A tyrosine in a histidine-rich loop marks the binding site on this target, an AraC family ligand binding domain-containing protein from Streptomyces chrestomyceticus. Facing it is an 81-residue minibinder. Every structure and every change in binding described here comes from prediction, with nothing measured.

Target sequence: MTTADGWVRYWRDGDRPVEAMHAHFFDHVYPPHSHHSYSFAITDAGAQSFHCRGGTHTSGAGMVMAFNPAEVHDGWPAADLGYRYRIMHIGPSVVSDMISDATEGRTGALPLFPDTPY

Starting binder: NLYLGQALFRFKNDEKIEKLRKFLEEIKKKYEEKGVEVMIQSMAMNKDDEGVYAFIELFIEDYESLKEVKKEVEEYYEKNR

Computed backbone of the complex, before any changes:
Amino acid sequence: MTTADGWVRYWRDGDRPVEAMHAHFFDHVYPPHSHHSYSFAITDAGAQSFHCRGGTHTSGAGMVMAFNPAEVHDGWPAADLGYRYRIMHIGPSVVSDMISDATEGRTGALPLFPDTPY
Amino acid sequence: NLYLGQALFRFKNDEKIEKLRKFLEEIKKKYEEKGVEVMIQSMAMNKDDEGVYAFIELFIEDYESLKEVKKEVEEYYEKNR
Repeated sequence: MTTADGWVRYWRDGDRPVEAMHAHFFDHVYPPHSHHSYSFAITDAGAQSFHCRGGTHTSGAGMVMAFNPAEVHDGWPAADLGYRYRIMHIGPSVVSDMISDATEGRTGALPLFPDTPY
Repeated sequence: NLYLGQALFRFKNDEKIEKLRKFLEEIKKKYEEKGVEVMIQSMAMNKDDEGVYAFIELFIEDYESLKEVKKEVEEYYEKNR
């Protein structure tokens, strides 16, 4: 399964804008980019560092990253093992539905997550 | 600002992956001729007993172009997998 740069497992929903990935990267670097979706990730092992909103951050094992739609971020390995993480990319309509359901219909407005990582 | 699109495709062998890379370069040229920045990252991934798969990362300047390219790449895969 693995290559020199680790391994990837990837899943995409057939009907809704939801994607998921579970990956271990040893040396993979993400240039600055954004998504149309919300992104939520949990780091399983190692650590990933990134710039977001003018700060530099590190997500180690057990930490969660959250990125808003169109929010520019990058990423690079911050541990000798690189980083292993699970990430979901969830379209805004899905997030709005989740909020509406969780608040019993009181609001479906799109949230802005003010921090990352957690 | 570049939007990221990701996909993972299974192929019988490395030759198919190299053909995919050539197709992605054609896509890059096509969109750059329209003034749309495209950057391509791809990795071949081996798996025991099942051959190879490619993990594709495309960084594209605008979201409408990203949606178009995703459709083109998916169509290519269906015809060539």

That tyrosine, Y30, meets binder residues L4 and Q6 on the first strand and E57 on the third. Around it in the target's loop lie H28, P31, H33, S34, H35 and H36. Each design below adds one mutation to the parent, the best binder so far, and is compared with it.

## L4K

Can a lysine stand in for leucine on the binder's first strand? With L4K, predicted affinity decreases sharply. L4 rests against the target's Y30, H33 and H35 and shares a backbone hydrogen bond with S34, whereas the mutant cannot be placed reliably. Burying a positive charge among those rings is probably costly.

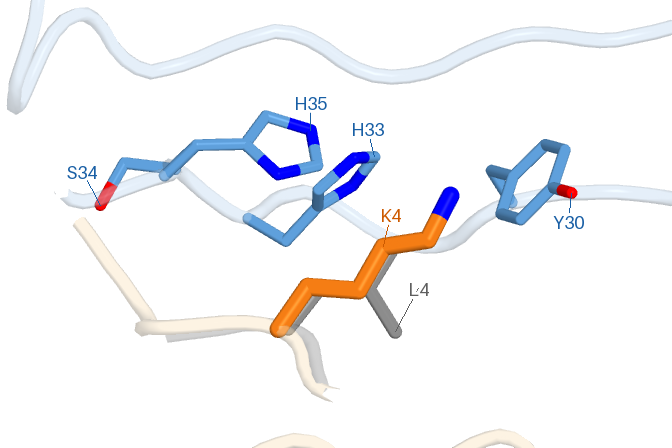
L4K is overlaid on the parent's pose, with the old side chain gray, the new one orange and target residues Y30, H33, S34 and H35 blue. Each close-up shows one of several predicted models, with close polar atoms joined by dashes; the discussion ignores those that don't recur across predictions.

## E57D

What if the glutamate on the third strand keeps its charge but loses a carbon? E57D ranks worse. E57 hydrogen-bonds to the target's H28 and Y30, while aspartate only grazes them, apparently lacking the reach. Binder Q6 also loses its bond to Y30, and new contacts from binder Q41 and M43 do not compensate.

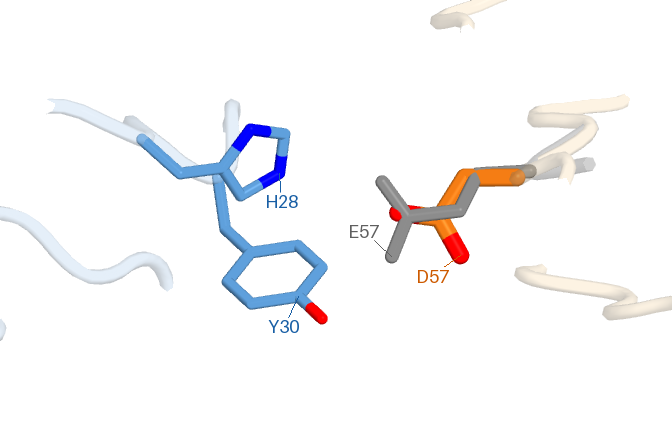
E57D is shown beside target residues H28 and Y30.

## E57L

Would a nonpolar side chain of similar size serve there? E57L is predicted to be strongly deleterious. No dependable arrangement of the complex emerges. Leucine cannot make glutamate's hydrogen bonds to the target's H28 and Y30, which suggests that these help locate the binder.

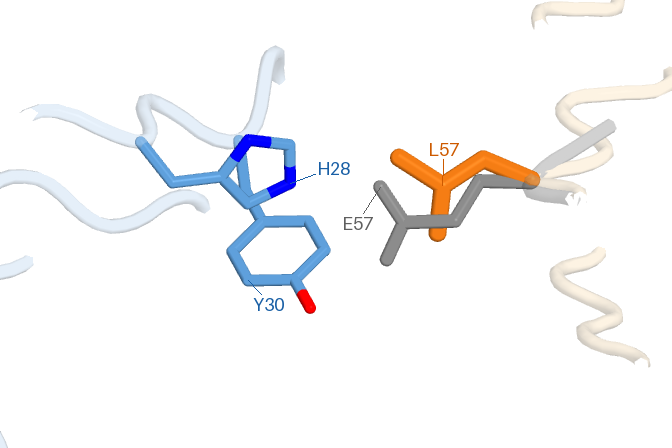
E57L is laid onto the parent's pose near target H28 and Y30.

## Y63E

How does an acid fare in place of a tyrosine on the second helix? Predicted affinity decreases with Y63E. The tyrosine lies against the target's H36, which glutamate scarcely reaches. Binder Y3 also leaves target H35, and binder L4 loses its backbone bond to S34, so this end of the interface seems to loosen.

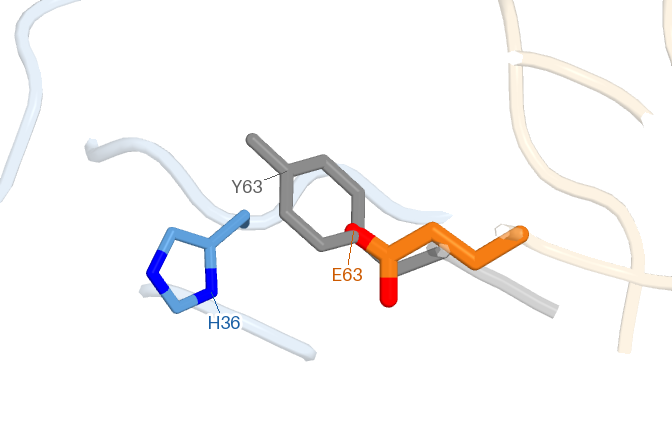
Y63E appears with target H36.

## E57R

What does reversing the charge at binder position 57 do? E57R ranks far worse, and the model finds no convincing placement. Arginine is longer than glutamate and donates hydrogen bonds where glutamate accepts them, probably a poor match for the target's H28 and Y30.

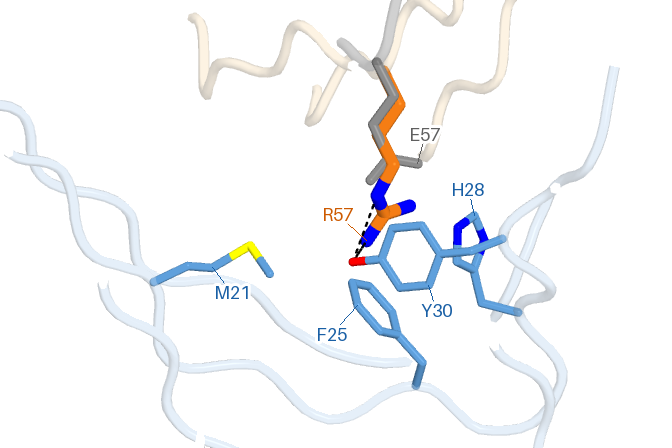
E57R is drawn among target M21, F25, H28 and Y30.

## A44H

Does it matter if an alanine on the second strand grows into a histidine? A44H is predicted to be neutral. Alanine has no consistent partner, while histidine touches the target's A4 and H28. Other contacts form with target M1 and T2, but binder M39 loses P31. The gains and the loss may offset each other, and the parent stays.

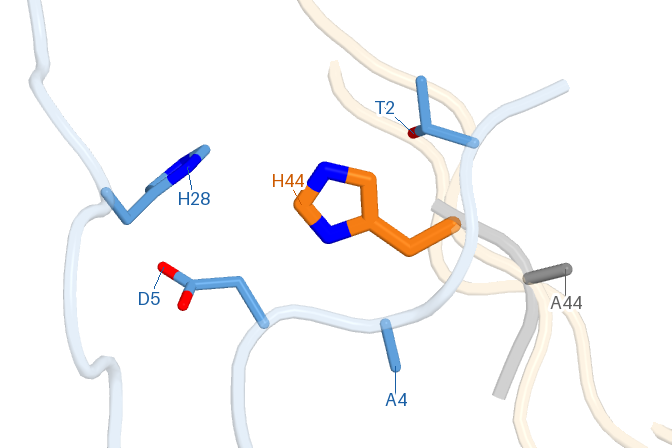
A44H is shown with target T2, A4, D5 and H28.

## Y63L

Can leucine replace the ring at binder position 63? Y63L ranks about level with the parent and is not kept. Leucine leans on the target's H36 as tyrosine does. Set beside Y63E, this suggests that nonpolar surface matters more here than aromaticity.

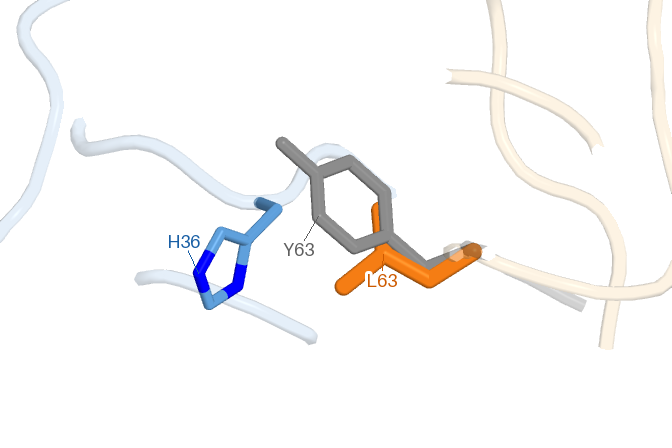
Y63L is seen next to target H36.

## L4Y

What happens when binder position 4 offers the target's rings a ring of its own? L4Y is predicted to be deleterious. The binder docks differently, with the tyrosine against target A4, F25 and H28, away from leucine's partners Y30, H33 and H35. The original niche may be too tight for it.

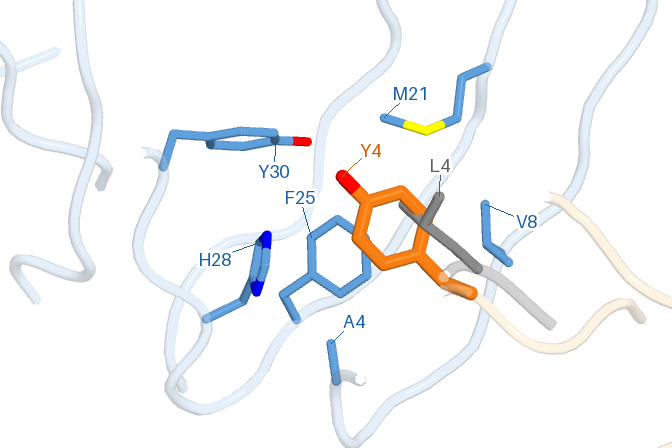
L4Y is shown with the parent laid onto the new pose, among target A4, V8, M21, F25, H28 and Y30.

## Q6A

What follows from trimming the first strand's glutamine to a methyl group? With Q6A, predicted affinity increases. The side-chain hydrogen bond to target Y30 disappears, but the backbone bond to Y10 remains, and alanine now nestles against that tyrosine. Binder M43 also gains contact with target H28. A small nonpolar group may fit well enough to outweigh the lost bond. This design becomes the parent.

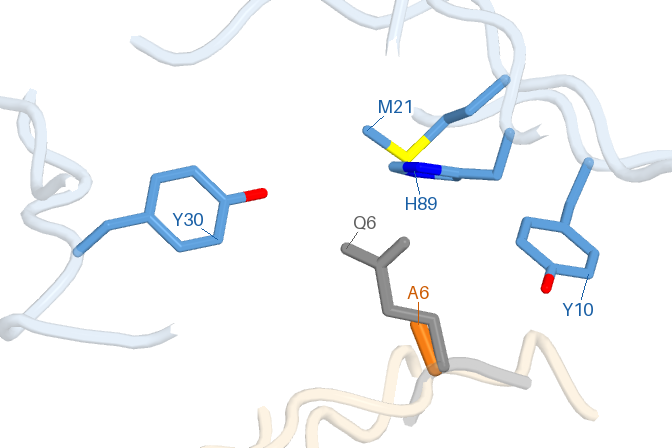
Q6A appears among target Y10, M21, Y30 and H89.

## N1Q

Does a longer amide at the binder's N-terminus make a difference? N1Q leaves predicted affinity essentially unchanged. Glutamine keeps the hydrogen bond to target S34 and adds packing against S34 and V72. Such contacts may be worth little at a mobile chain end, and the mutation is not carried forward.

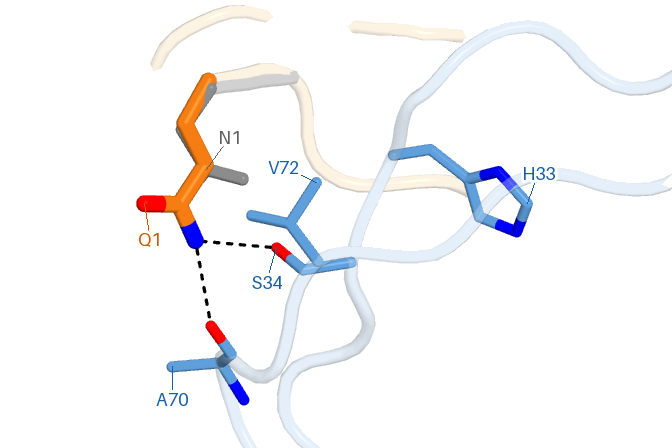
N1Q is drawn with target H33, S34, A70 and V72.

## L4E

How does a negative charge at binder position 4 suit the nearby histidines? L4E ranks worse. Glutamate retains the contacts with target H33, H35 and S34, and even adds a hydrogen bond to H35, but loses Y30. That loss and the cost of stripping water from a carboxylate plausibly outweigh the gain.

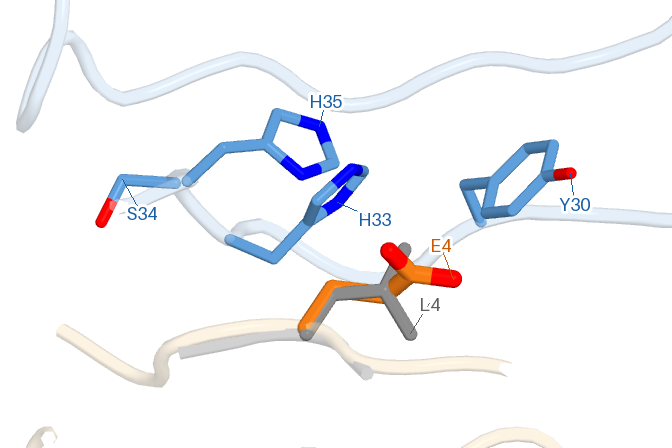
L4E is shown against target Y30, H33, S34 and H35.

## N1T

What about threonine as the binder's first residue? N1T is predicted to be neutral. Asparagine's hydrogen bond to target S34 is gone, and threonine only brushes S34 and V72. The bond therefore looks dispensable, though the parent keeps N1.

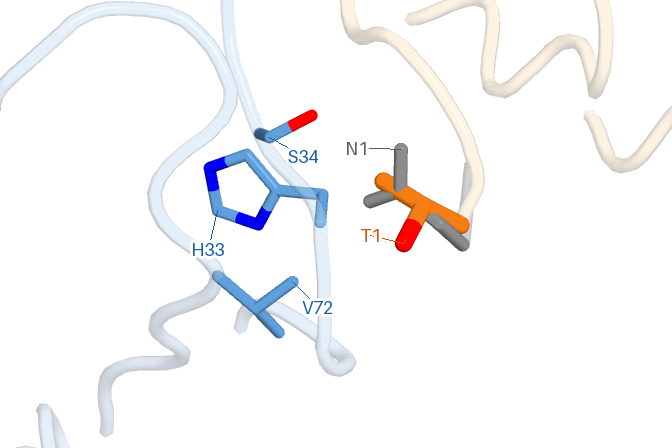
N1T appears beside target H33, S34 and V72.

## R21P

How does the first helix take a proline? Predicted affinity decreases steeply with R21P. Arginine touches the target's M1, proline has no lasting contact, and binder Y3 loses target H35. Proline lacks the backbone NH that a helix uses for hydrogen bonding, so it may disturb the binder's fold.

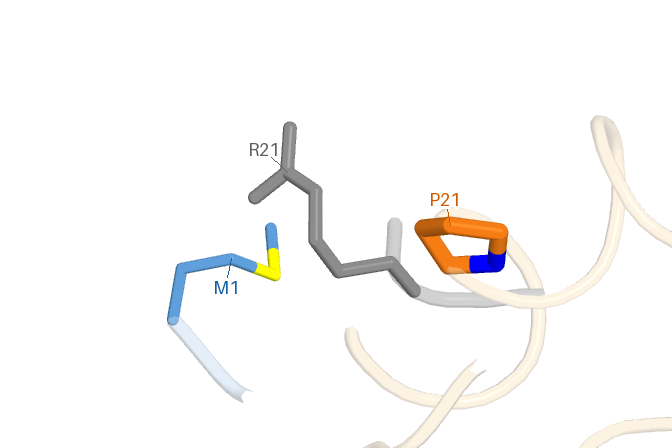
R21P is shown with target M1.

## R21K

And lysine at the same position? R21K ranks about the same as the parent, which stays. Lysine also gives up the contact with target M1, but it suits a helix. This points to the backbone, more than the missing contact, as the source of proline's penalty.

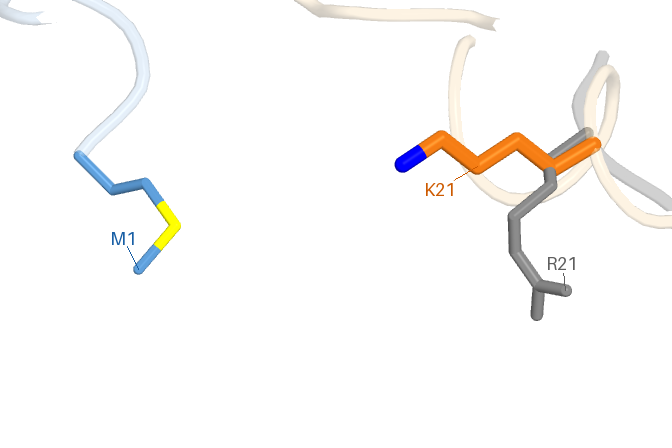
R21K is drawn alongside target M1.

## M45F

What if a methionine on the second strand becomes phenylalanine? M45F is predicted to be beneficial. Methionine touches the target's W7 and V8; the ring keeps both and also reaches A4, D5, G6 and F25. A broad, rigid side chain seems to cover this patch more fully. The parent is now Q6A/M45F.

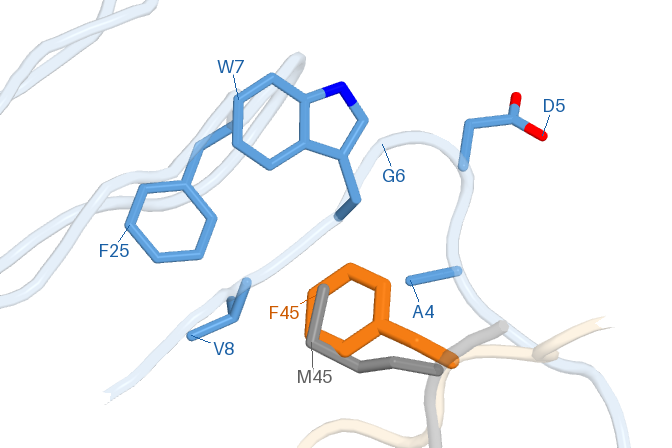
M45F is seen among target A4, D5, G6, W7, V8 and F25.

## E57R on Q6A/M45F

Does arginine at binder position 57 behave differently in this parent? E57R again ranks far worse. Here glutamate both hydrogen-bonds to and lies against the target's H28 and Y30, and with arginine the docking becomes uncertain. The gains elsewhere apparently cannot replace that pairing.

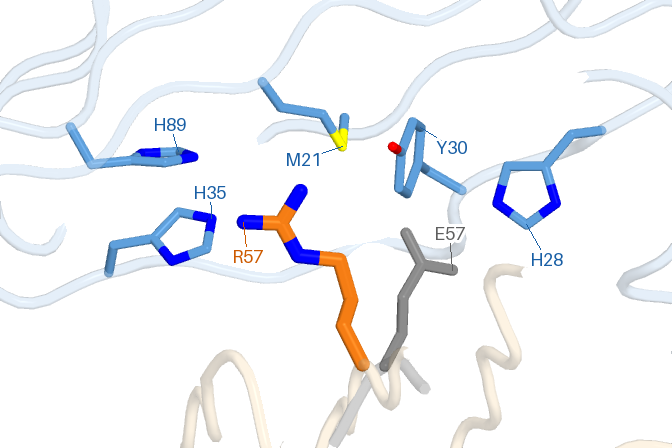
E57R is shown with target M21, H28, Y30, H35 and H89.

## Q41E

What comes of turning the second strand's glutamine into an acid? Predicted affinity hardly moves with Q41E. Glutamine's hydrogen bond to the backbone of target V29 gives way to glancing contacts with H28, V29 and P31, while binder A44 picks up target T3. The bond seems not to be essential, and the parent is unchanged.

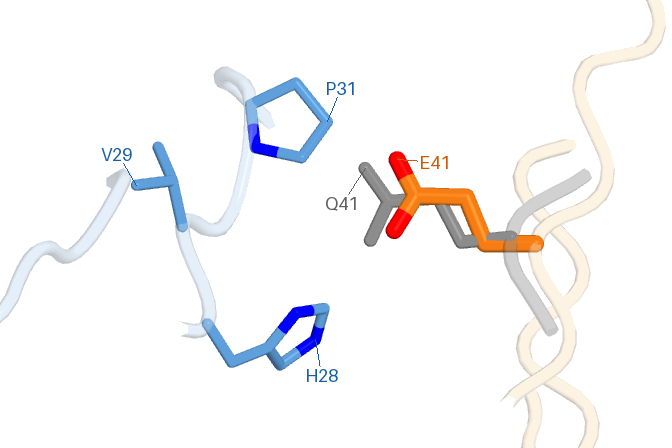
Q41E appears near target H28, V29 and P31.

## Q41L

Can that position be nonpolar instead? Q41L is predicted to be strongly deleterious. Leucine only skims target H28 and P31, and the binder shifts: its N1, Y3 and L8 lose their contacts with target S34, H36 and V8, respectively. Since Q41E also lacks the V29 bond, that loss alone is no explanation. The position may need a polar group.

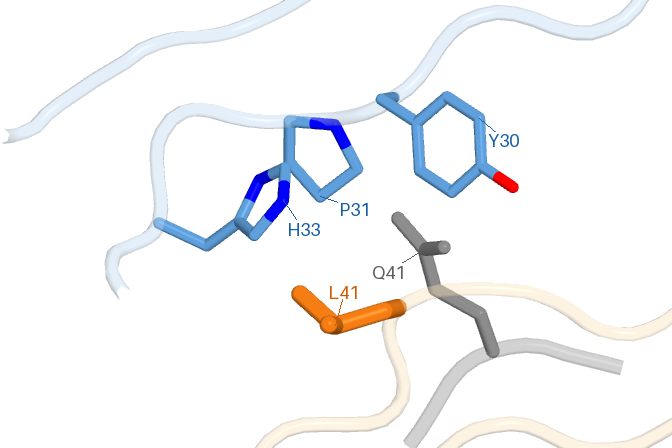
Q41L is shown with the parent laid onto the new pose, near target Y30, P31 and H33.

## E57L on Q6A/M45F

How does this parent respond to leucine at position 57? With E57L, predicted affinity decreases greatly. The binder adopts another pose, in which leucine meets the target's hydrophobic F40, I42 and M88. Without glutamate's bonds to H28 and Y30, the original orientation apparently loses its anchor.

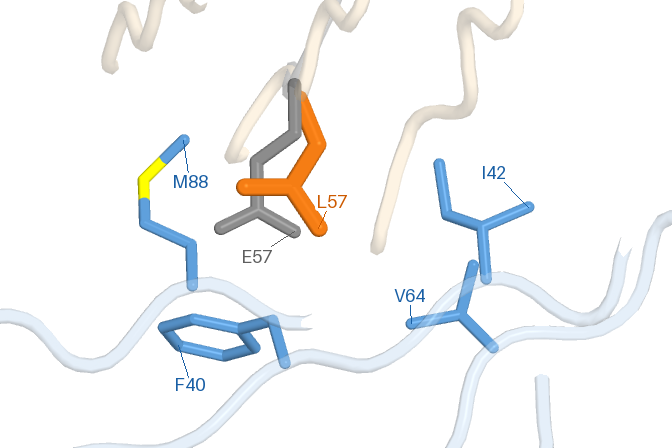
E57L is shown with the parent laid onto the new pose, beside target F40, I42, V64 and M88.

## What the target favors

The best design is Q6A/M45F, which ranks far better than the starting binder and has a confidently predicted interface.

Final binder: NLYLGAALFRFKNDEKIEKLRKFLEEIKKKYEEKGVEVMIQSMAFNKDDEGVYAFIELFIEDYESLKEVKKEVEEYYEKNR

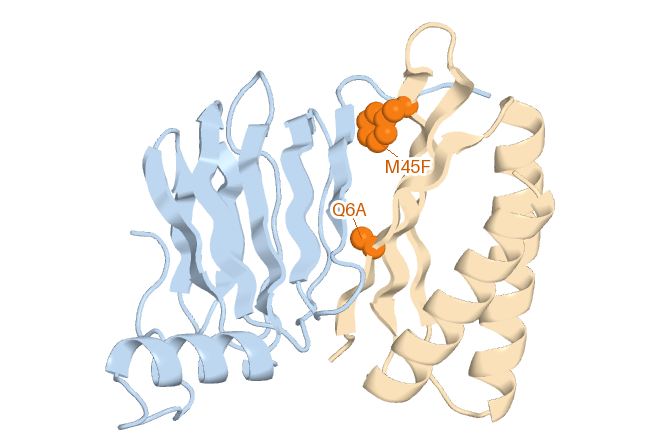
The whole final complex shows the target in pale blue and the binder in pale orange, with the Q6A and M45F side chains as orange spheres.

Above all, the predictions favor a binder that meets the target's Y30 loop with glutamate at position 57 and leucine at position 4. The glutamate hydrogen-bonds to H28 and Y30, and shorter, nonpolar or positive replacements all rank worse. The leucine sits among Y30, H33 and H35, where it outranks either charge and a larger ring.

Toward the target's N-terminus, the predictions prefer a small alanine at binder position 6, against Y10, and a broad phenylalanine at 45, over W7, V8 and F25. Binder position 63 does well with tyrosine or leucine against target H36, and position 41 with polar glutamine or glutamate. Binder K70 and E74 form salt bridges with target E19 and R12, though no mutation tests their worth.

The changes to avoid also include an acid at 63, leucine at 41 and proline at 21 in the first helix. Extra contacts at binder positions 1 and 44 leave predicted affinity about where it is, so what the predictions seem to reward is a side chain whose size and polarity fit its surroundings.